The target was a DUF5348 domain-containing protein from Bacillales.

Target sequence: MTIYQEMIYDDDSDRWIVDFNGRFYGLHCGETFELAIGKTAIPCRIELDSVWYIVLQGIRFNLRKQDTYRIII

Starting nanobody, numbered sequentially along the chain: QVQLQESGGGLVQAGGSLRLSCVASGRALSDLFNVWFRQAPGKERKFVAAIYGDGTNYAESVKGRFTISRDNAKNTVHLQMNSLKPEDTAVYYCHSIDFSEDQDYWGKGTQVTVSS

Backbone model:
Amino acid sequence: MTIYQEMIYDDDSDRWIVDFNGRFYGLHCGETFELAIGKTAIPCRIELDSVWYIVLQGIRFNLRKQDTYRIII
Amino acid sequence: QVQLQESGGGLVQAGGSLRLSCVASGRALSDLFNVWFRQAPGKERKFVAAIYGDGTNYAESVKGRFTISRDNAKNTVHLQMNSLKPEDTAVYYCHSIDFSEDQDYWGKGTQVTVSS
Repeated sequence: MTIYQEMIYDDDSDRWIVDFNGRFYGLHCGETFELAIGKTAIPCRIELDSVWYIVLQGIRFNLRKQDTYRIII
Repeated sequence: QVQLQESGGGLVQAGGSLRLSCVASGRALSDLFNVWFRQAPGKERKFVAAIYGDGTNYAESVKGRFTISRDNAKNTVHLQMNSLKPEDTAVYYCHSIDFSEDQDYWGKGTQVTVSS
């Protein structure tokens, strides 16, 4: 059974967080997970330089702070 | 709704070259994350190369031999394959990922056969 979590940006902590029924988990640089897009789950790693981004198929994708992303972690 | 069509496959001798094309309709490929995969008979699909924005990446087995590129005017992504080897024999698939629409798309594939 595949369980998707939603990843959202938290301005106060400057971290992307996952909400586990009110218990928030802040993602760290270097953490890996799968990004769910359409019907495909794609391995990626989250990083930070001047902005938060993921490395997806070896290519940088800058995360958009207003977006919610579905992940498998 | 995006449709992807691959072309340029065929039979080639080892050491030869082929240029694959993936033409899209319905959405500009410049806005999408585009990937080439390949699948040999009885094996899993394997990553070959990707392009998104100004970024490119390659599987180690093809680095230096294959080049991915995008022609925005023709809404086409290309895979230039040089110094082909028999182990490059596979069906090559074009895959596009649309983050804004939470959608992904696959082409039907094009056969590449490299004889020794």

All structures and changes in binding described here are predictions, not measurements.

The first round combined Asn57→Gly in CDR2 with Asp102→Phe in CDR3, and the variant ranked worse than its parent, the starting design. Glycine gave up Asn57's hydrogen bond to the backbone of target Gln57. Phe102 traded hydrogen bonds with target Gly38 and a salt bridge with target Arg70 for packing along Thr68, Tyr69 and Arg70. Either change could have been responsible.

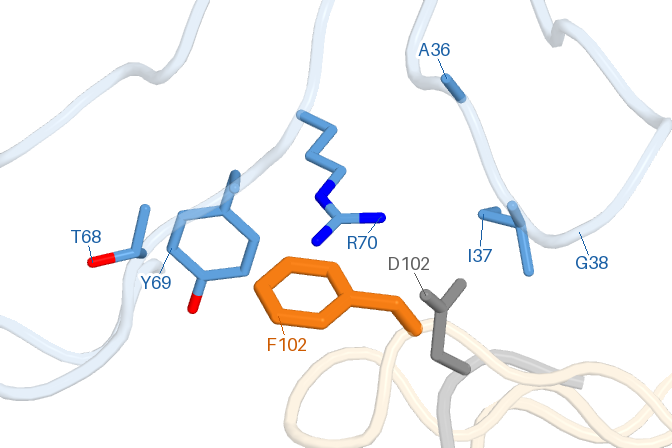
Asp102→Phe near target Gly38, Tyr69 and Arg70, with the old side chain gray, the new one orange and target residues blue. Dashes in these pictures mark polar contacts in a single prediction; the discussion ignores those that don't recur across predictions.

Ala28→Thr in CDR1 and Ser100→Phe in CDR3 came next and were predicted to strengthen binding. Position 28 made no lasting contact either way. Ser100 had made none either, but Phe100 lay against target Phe61 and Arg64. An aromatic ring suits both another ring and an arginine side chain, so this was the likelier contributor. The variant became the parent.

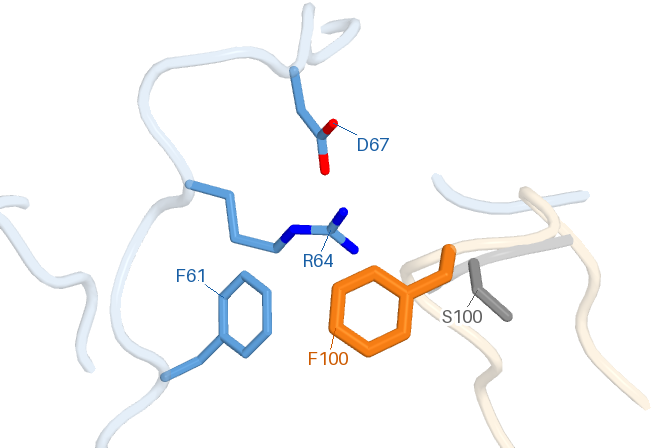
Ser100→Phe beside target Phe61 and Arg64.

With Gly55→Ser in CDR2 and Asp104→Met in CDR3, the design ranked far worse, and no reliable complex emerged. Gly55 had only grazed target Ile59, whereas Asp104 had touched target Thr40 and hydrogen-bonded to the Lys39 backbone. Methionine is a poor partner for a backbone amide, though losing glycine's flexibility may also have mattered.

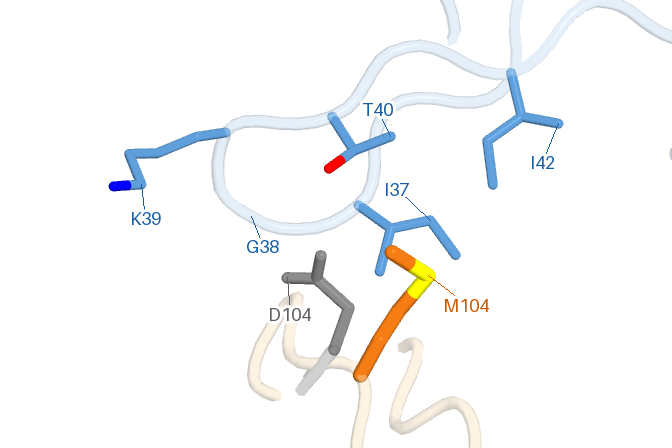
Asp104→Met near target Lys39 and Thr40.

Round four paired Phe33→Trp in CDR1 with Ala50→Pro in CDR2, and was predicted to bind worse. Like phenylalanine, Trp33 contacted target Leu56 and Ile59, and it now hydrogen-bonded to Gln57. Pro50 sat more closely against target Gln57 and Ile59, but the binder's Tyr52 and Asn57 both lost Ile59. The new residues may have displaced useful neighbours.

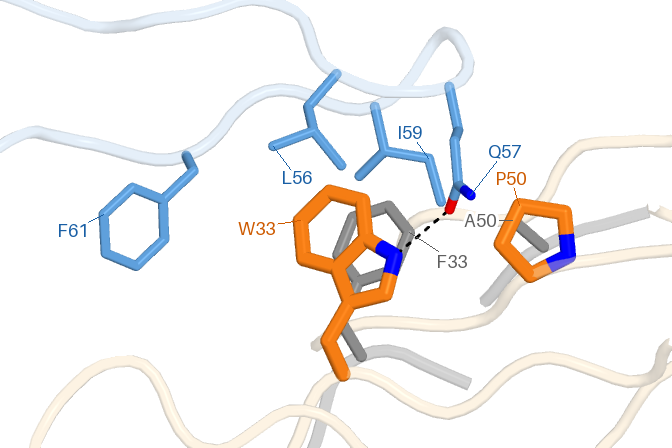
Phe33→Trp and Ala50→Pro by target Leu56, Gln57 and Ile59.

Phe33→Met together with Asn57→Thr ranked far worse, leaving the binder's placement uncertain. Methionine removed the ring that had covered target Leu56, Gln57 and Ile59, and threonine was perhaps too short to keep asparagine's bond to that stretch of backbone.

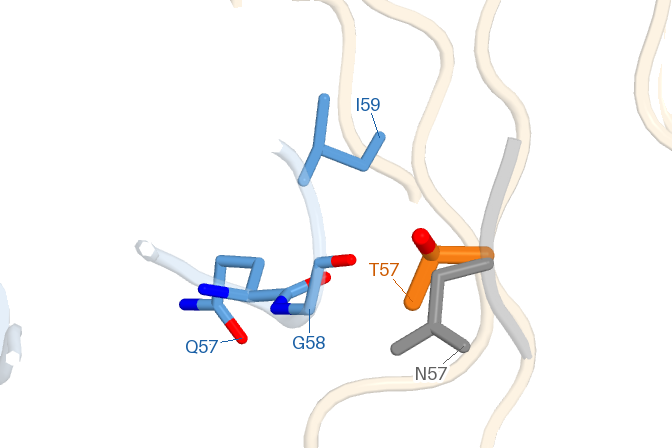
Asn57→Thr, overlaid on the parent's pose, near target Gln57, Gly58 and Ile59.

Two CDR3 substitutions, Phe100→Lys and Asp102→Ile, were predicted to weaken binding greatly. Lys100 lost target Phe61 and only brushed Arg64, a like charge. Ile102 reached target Ile37 but kept neither the Gly38 hydrogen bonds nor the Arg70 salt bridge, so the loop probably lost support at both positions.

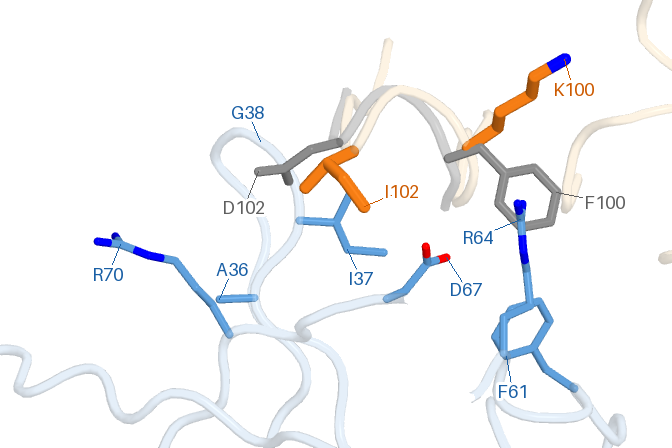
Phe100→Lys and Asp102→Ile among target Ile37, Gly38, Phe61, Arg64 and Arg70.

In round seven, Gly55→Thr with Asp98→Glu in CDR3 ranked far worse and could not be placed with confidence. The original residues had only skimmed target Ile59 and Ile37, respectively, so contacts do not explain this. Both replacements of Gly55 had now fared badly, hinting that CDR2 needs a backbone shape that glycine adopts easily.

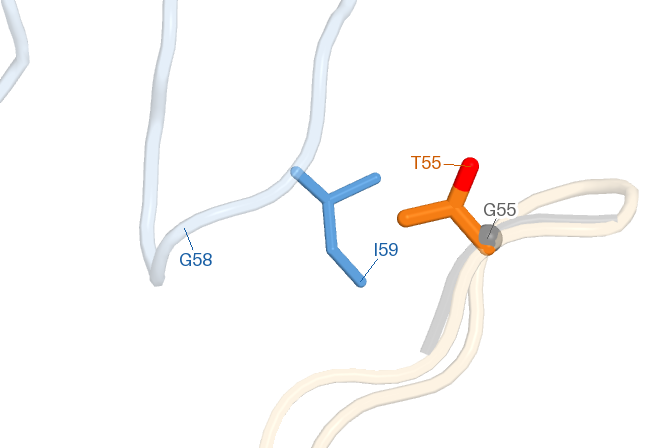
Gly55→Thr, superposed on the parent's pose, near target Gly58 and Ile59.

Glu101→Arg and Asp102→Phe, both in CDR3, gave a design predicted to bind better. Neither residue at 101 held a steady contact. Phe102 lost the salt bridge to target Arg70, but settled against Asp67 and Tyr69 and, unlike in round one, kept the main-chain hydrogen bond with Gly38. The salt bridge therefore seemed dispensable, and the earlier setback may have come from Asn57→Gly, although the parents also differed. Both substitutions were carried forward.

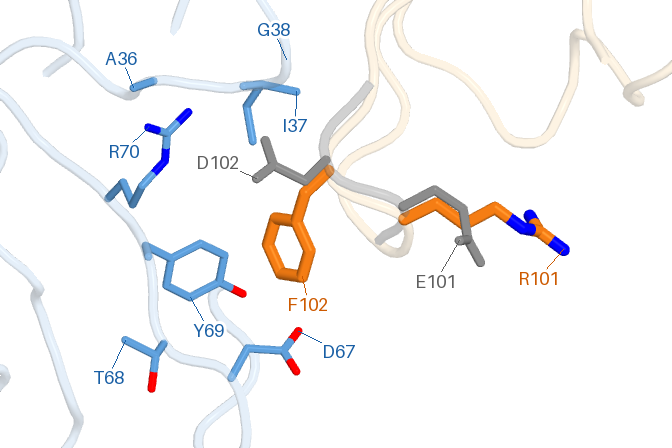
Glu101→Arg and Asp102→Phe near target Gly38, Asp67, Tyr69 and Arg70.

The combination of Asn57→Leu, Phe99→Leu and Phe100→Trp ranked far worse, with no dependable binding mode. Leucine at 57 had no side-chain group to bond with the backbone of target Gln57. In CDR3, Phe99 had rested on target Leu35, Leu56 and Phe61, and Phe100 on Arg64. A shorter residue beside a bulkier one may have spoiled that fit.

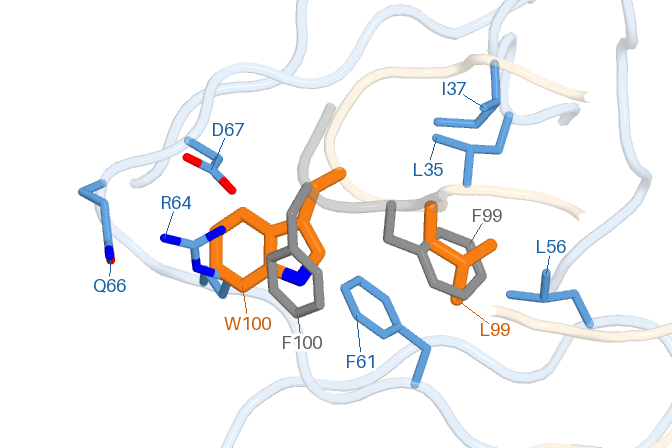
Phe99→Leu and Phe100→Trp, laid onto the parent's pose, by target Leu35, Leu56, Phe61 and Arg64.

Round ten, Phe33→Met with Asp104→Tyr, was predicted to bind far worse, and its orientation was unresolved. Position 33 again lost its ring over target Leu56 and Ile59. Asp104 had been hydrogen-bonded to target Thr40 and the Lys39 backbone, an arrangement that tyrosine was probably too large to reproduce.

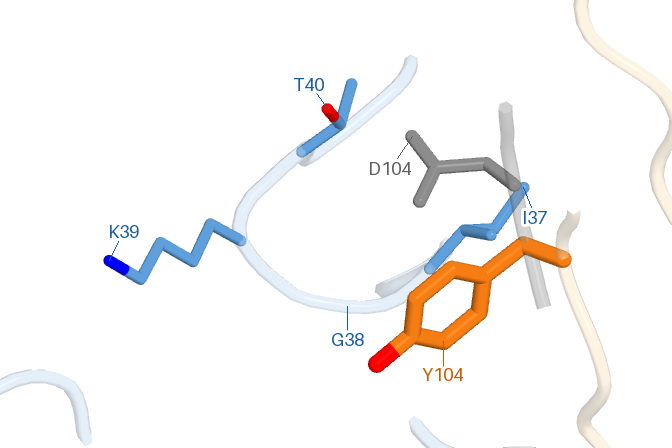
Asp104→Tyr beside target Gly38, Lys39 and Thr40.

Thr56→Ile in CDR2, with Phe99→Met and Gln103→Glu in CDR3, ranked better. Positions 56 and 103 remained at the margin of the interface. Met99 kept target Leu35, Leu56 and Phe61 and added Ile37, suggesting that a flexible chain fits this hydrophobic patch well. The binder's Phe33 shifted from target Gln57 to Phe61, its Val35 picked up Gln57, and its Asn57 lost Ile59. No substitution was tested alone, and all three passed into the new parent.

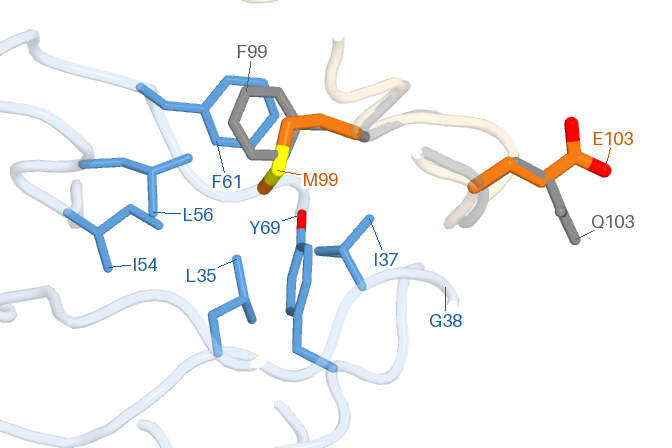
Phe99→Met and Gln103→Glu near target Leu35, Ile37, Gly38, Leu56 and Phe61.

Phe33→Leu and Phe100→Tyr were then predicted to weaken binding. Tyr100 preserved the contacts with target Phe61 and Arg64, and the backbone of binder Met99 gained a hydrogen bond to Arg64. Leu33, however, held only target Leu56, losing Ile59 and Phe61, while binder Val35 let go of Gln57. The smaller side chain at 33 was the more plausible cause.

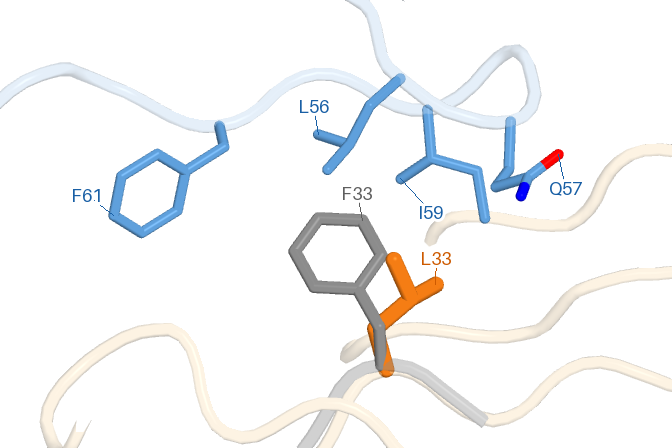
Phe33→Leu facing target Leu56, Ile59 and Phe61.

Introducing Ile56→Trp and Asn57→Phe into CDR2 made the design rank far worse, without a trustworthy model of the complex. Ile56 had made only glancing contact with target Ile59. The clearer loss was Asn57's amide, since a phenyl ring cannot take over its hydrogen bond to the backbone of target Gln57.

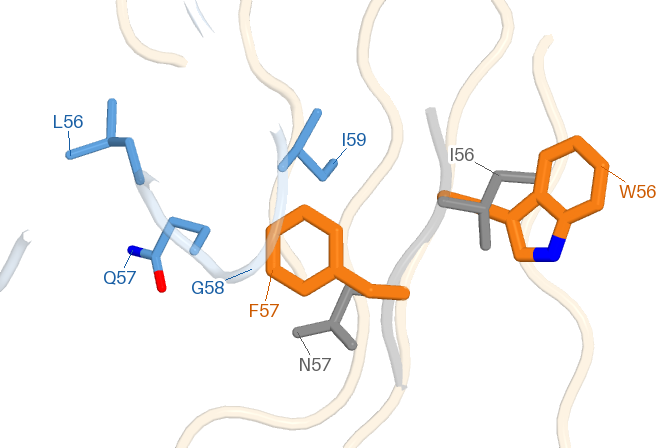
Ile56→Trp and Asn57→Phe, placed on the parent's pose, along target Gln57, Gly58 and Ile59.

In round fourteen, Asn57→Leu with Met99→Val was predicted to bind much worse, and the docking was uncertain. The amide at 57 was again gone, and short, branched valine seemed unlikely to span target Leu35, Ile37, Leu56 and Phe61 as methionine had.

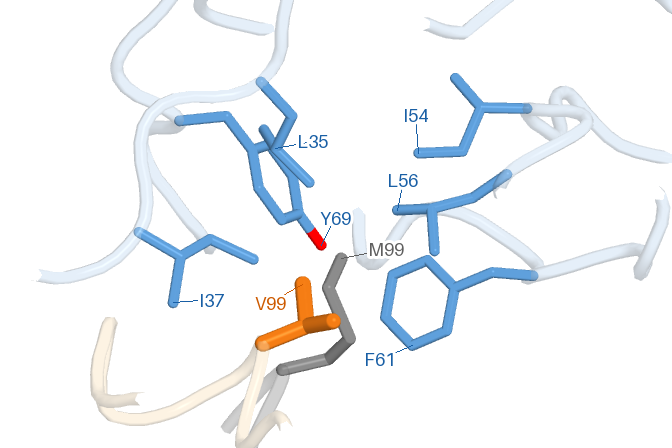
Met99→Val among target Leu35, Ile37, Leu56 and Phe61.

Phe33→Tyr, paired with Ile97→Lys in CDR3, ranked far worse. Tyr33 hydrogen-bonded to the backbone of target Leu56 but lost Phe61. Lys97 bonded to target Thr40 while still lying on Ile37 and Ile42, which put a charge against a hydrophobic surface. The binder's Val35, Met99 and Phe100 also lost target Gln57, Leu35 and Phe61, respectively. The new hydrogen bonds apparently did not repay the disturbed packing.

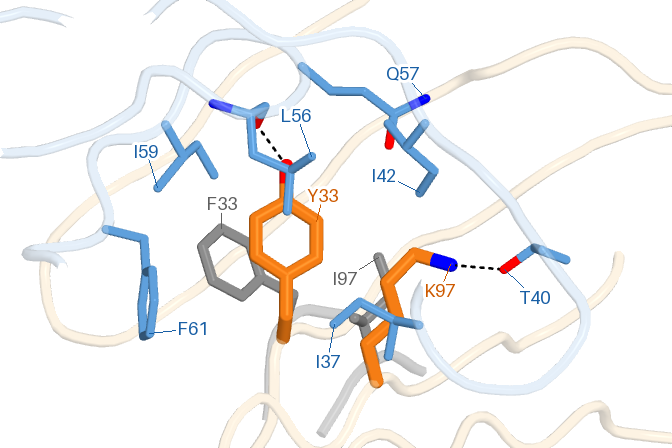
Phe33→Tyr and Ile97→Lys near target Ile37, Thr40, Ile42, Leu56 and Phe61.

Ile51→Pro and Asn57→Leu, both in CDR2, were predicted to weaken binding severely and yielded no convincing complex. Ile51 had scarcely reached target Ile59, but proline could have distorted the local backbone, and leucine once more removed the hydrogen bond to target Gln57.

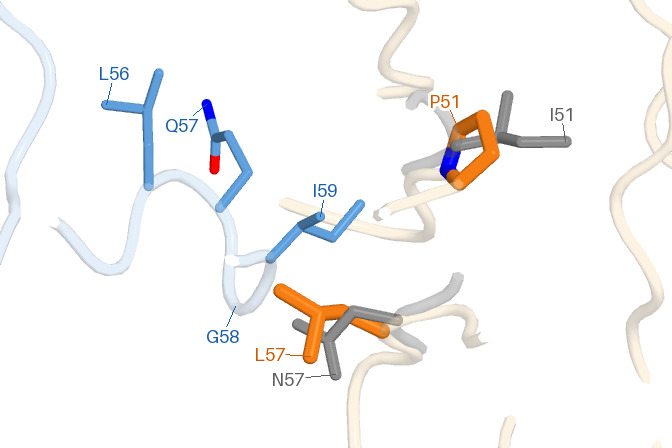
Ile51→Pro and Asn57→Leu, overlaid on the parent's pose, near target Gln57, Gly58 and Ile59.

The best design was the one from round eleven, carrying Ala28→Thr, Thr56→Ile, Phe99→Met, Ser100→Phe, Glu101→Arg, Asp102→Phe and Gln103→Glu. It ranked far better than the start, and its interface was predicted with confidence.

Final sequence: QVQLQESGGGLVQAGGSLRLSCVASGRTLSDLFNVWFRQAPGKERKFVAAIYGDGINYAESVKGRFTISRDNAKNTVHLQMNSLKPEDTAVYYCHSIDMFRFEDYWGKGTQVTVSS

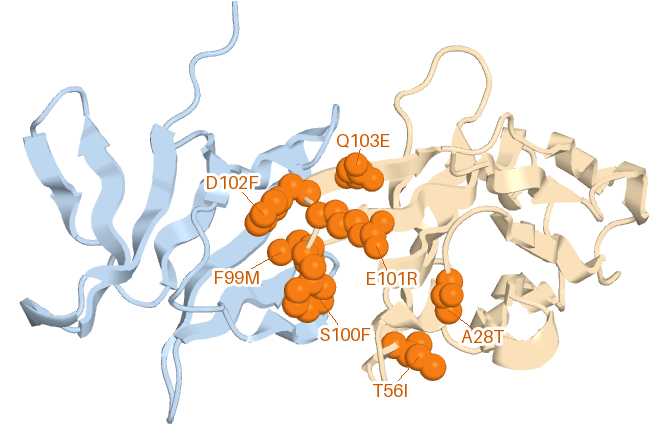
The final complex, with the target pale blue, the binder pale orange and side chains that differ from the start as orange spheres.

For this target, the predictions favor a binder that covers the hydrophobic surface formed by Leu35, Ile37, Ile42, Leu56, Ile59 and Phe61. On the nanobody, that means phenylalanine at 33, Tyr52 alongside it, isoleucine at 97 and a long nonpolar residue such as methionine at 99. Aromatic rings at 100 and 102 extend the interface to target Arg64, Asp67 and Tyr69. At the edges, the models favor short polar side chains, with Asn57 bonding to the backbone of target Gln57 and Asp104 to Thr40 and the Lys39 backbone, supported by the main-chain bond from position 102 to target Gly38.

Because substitutions always came in groups, the cautions are inferences. The predictions argue against replacing the binder's Phe33, Gly55, Asn57 or Asp104, against short branched residues at 99, against lysine at 97 or 100, and against proline at 50 or 51. They also discourage gaining a hydrogen bond at the expense of hydrophobic packing.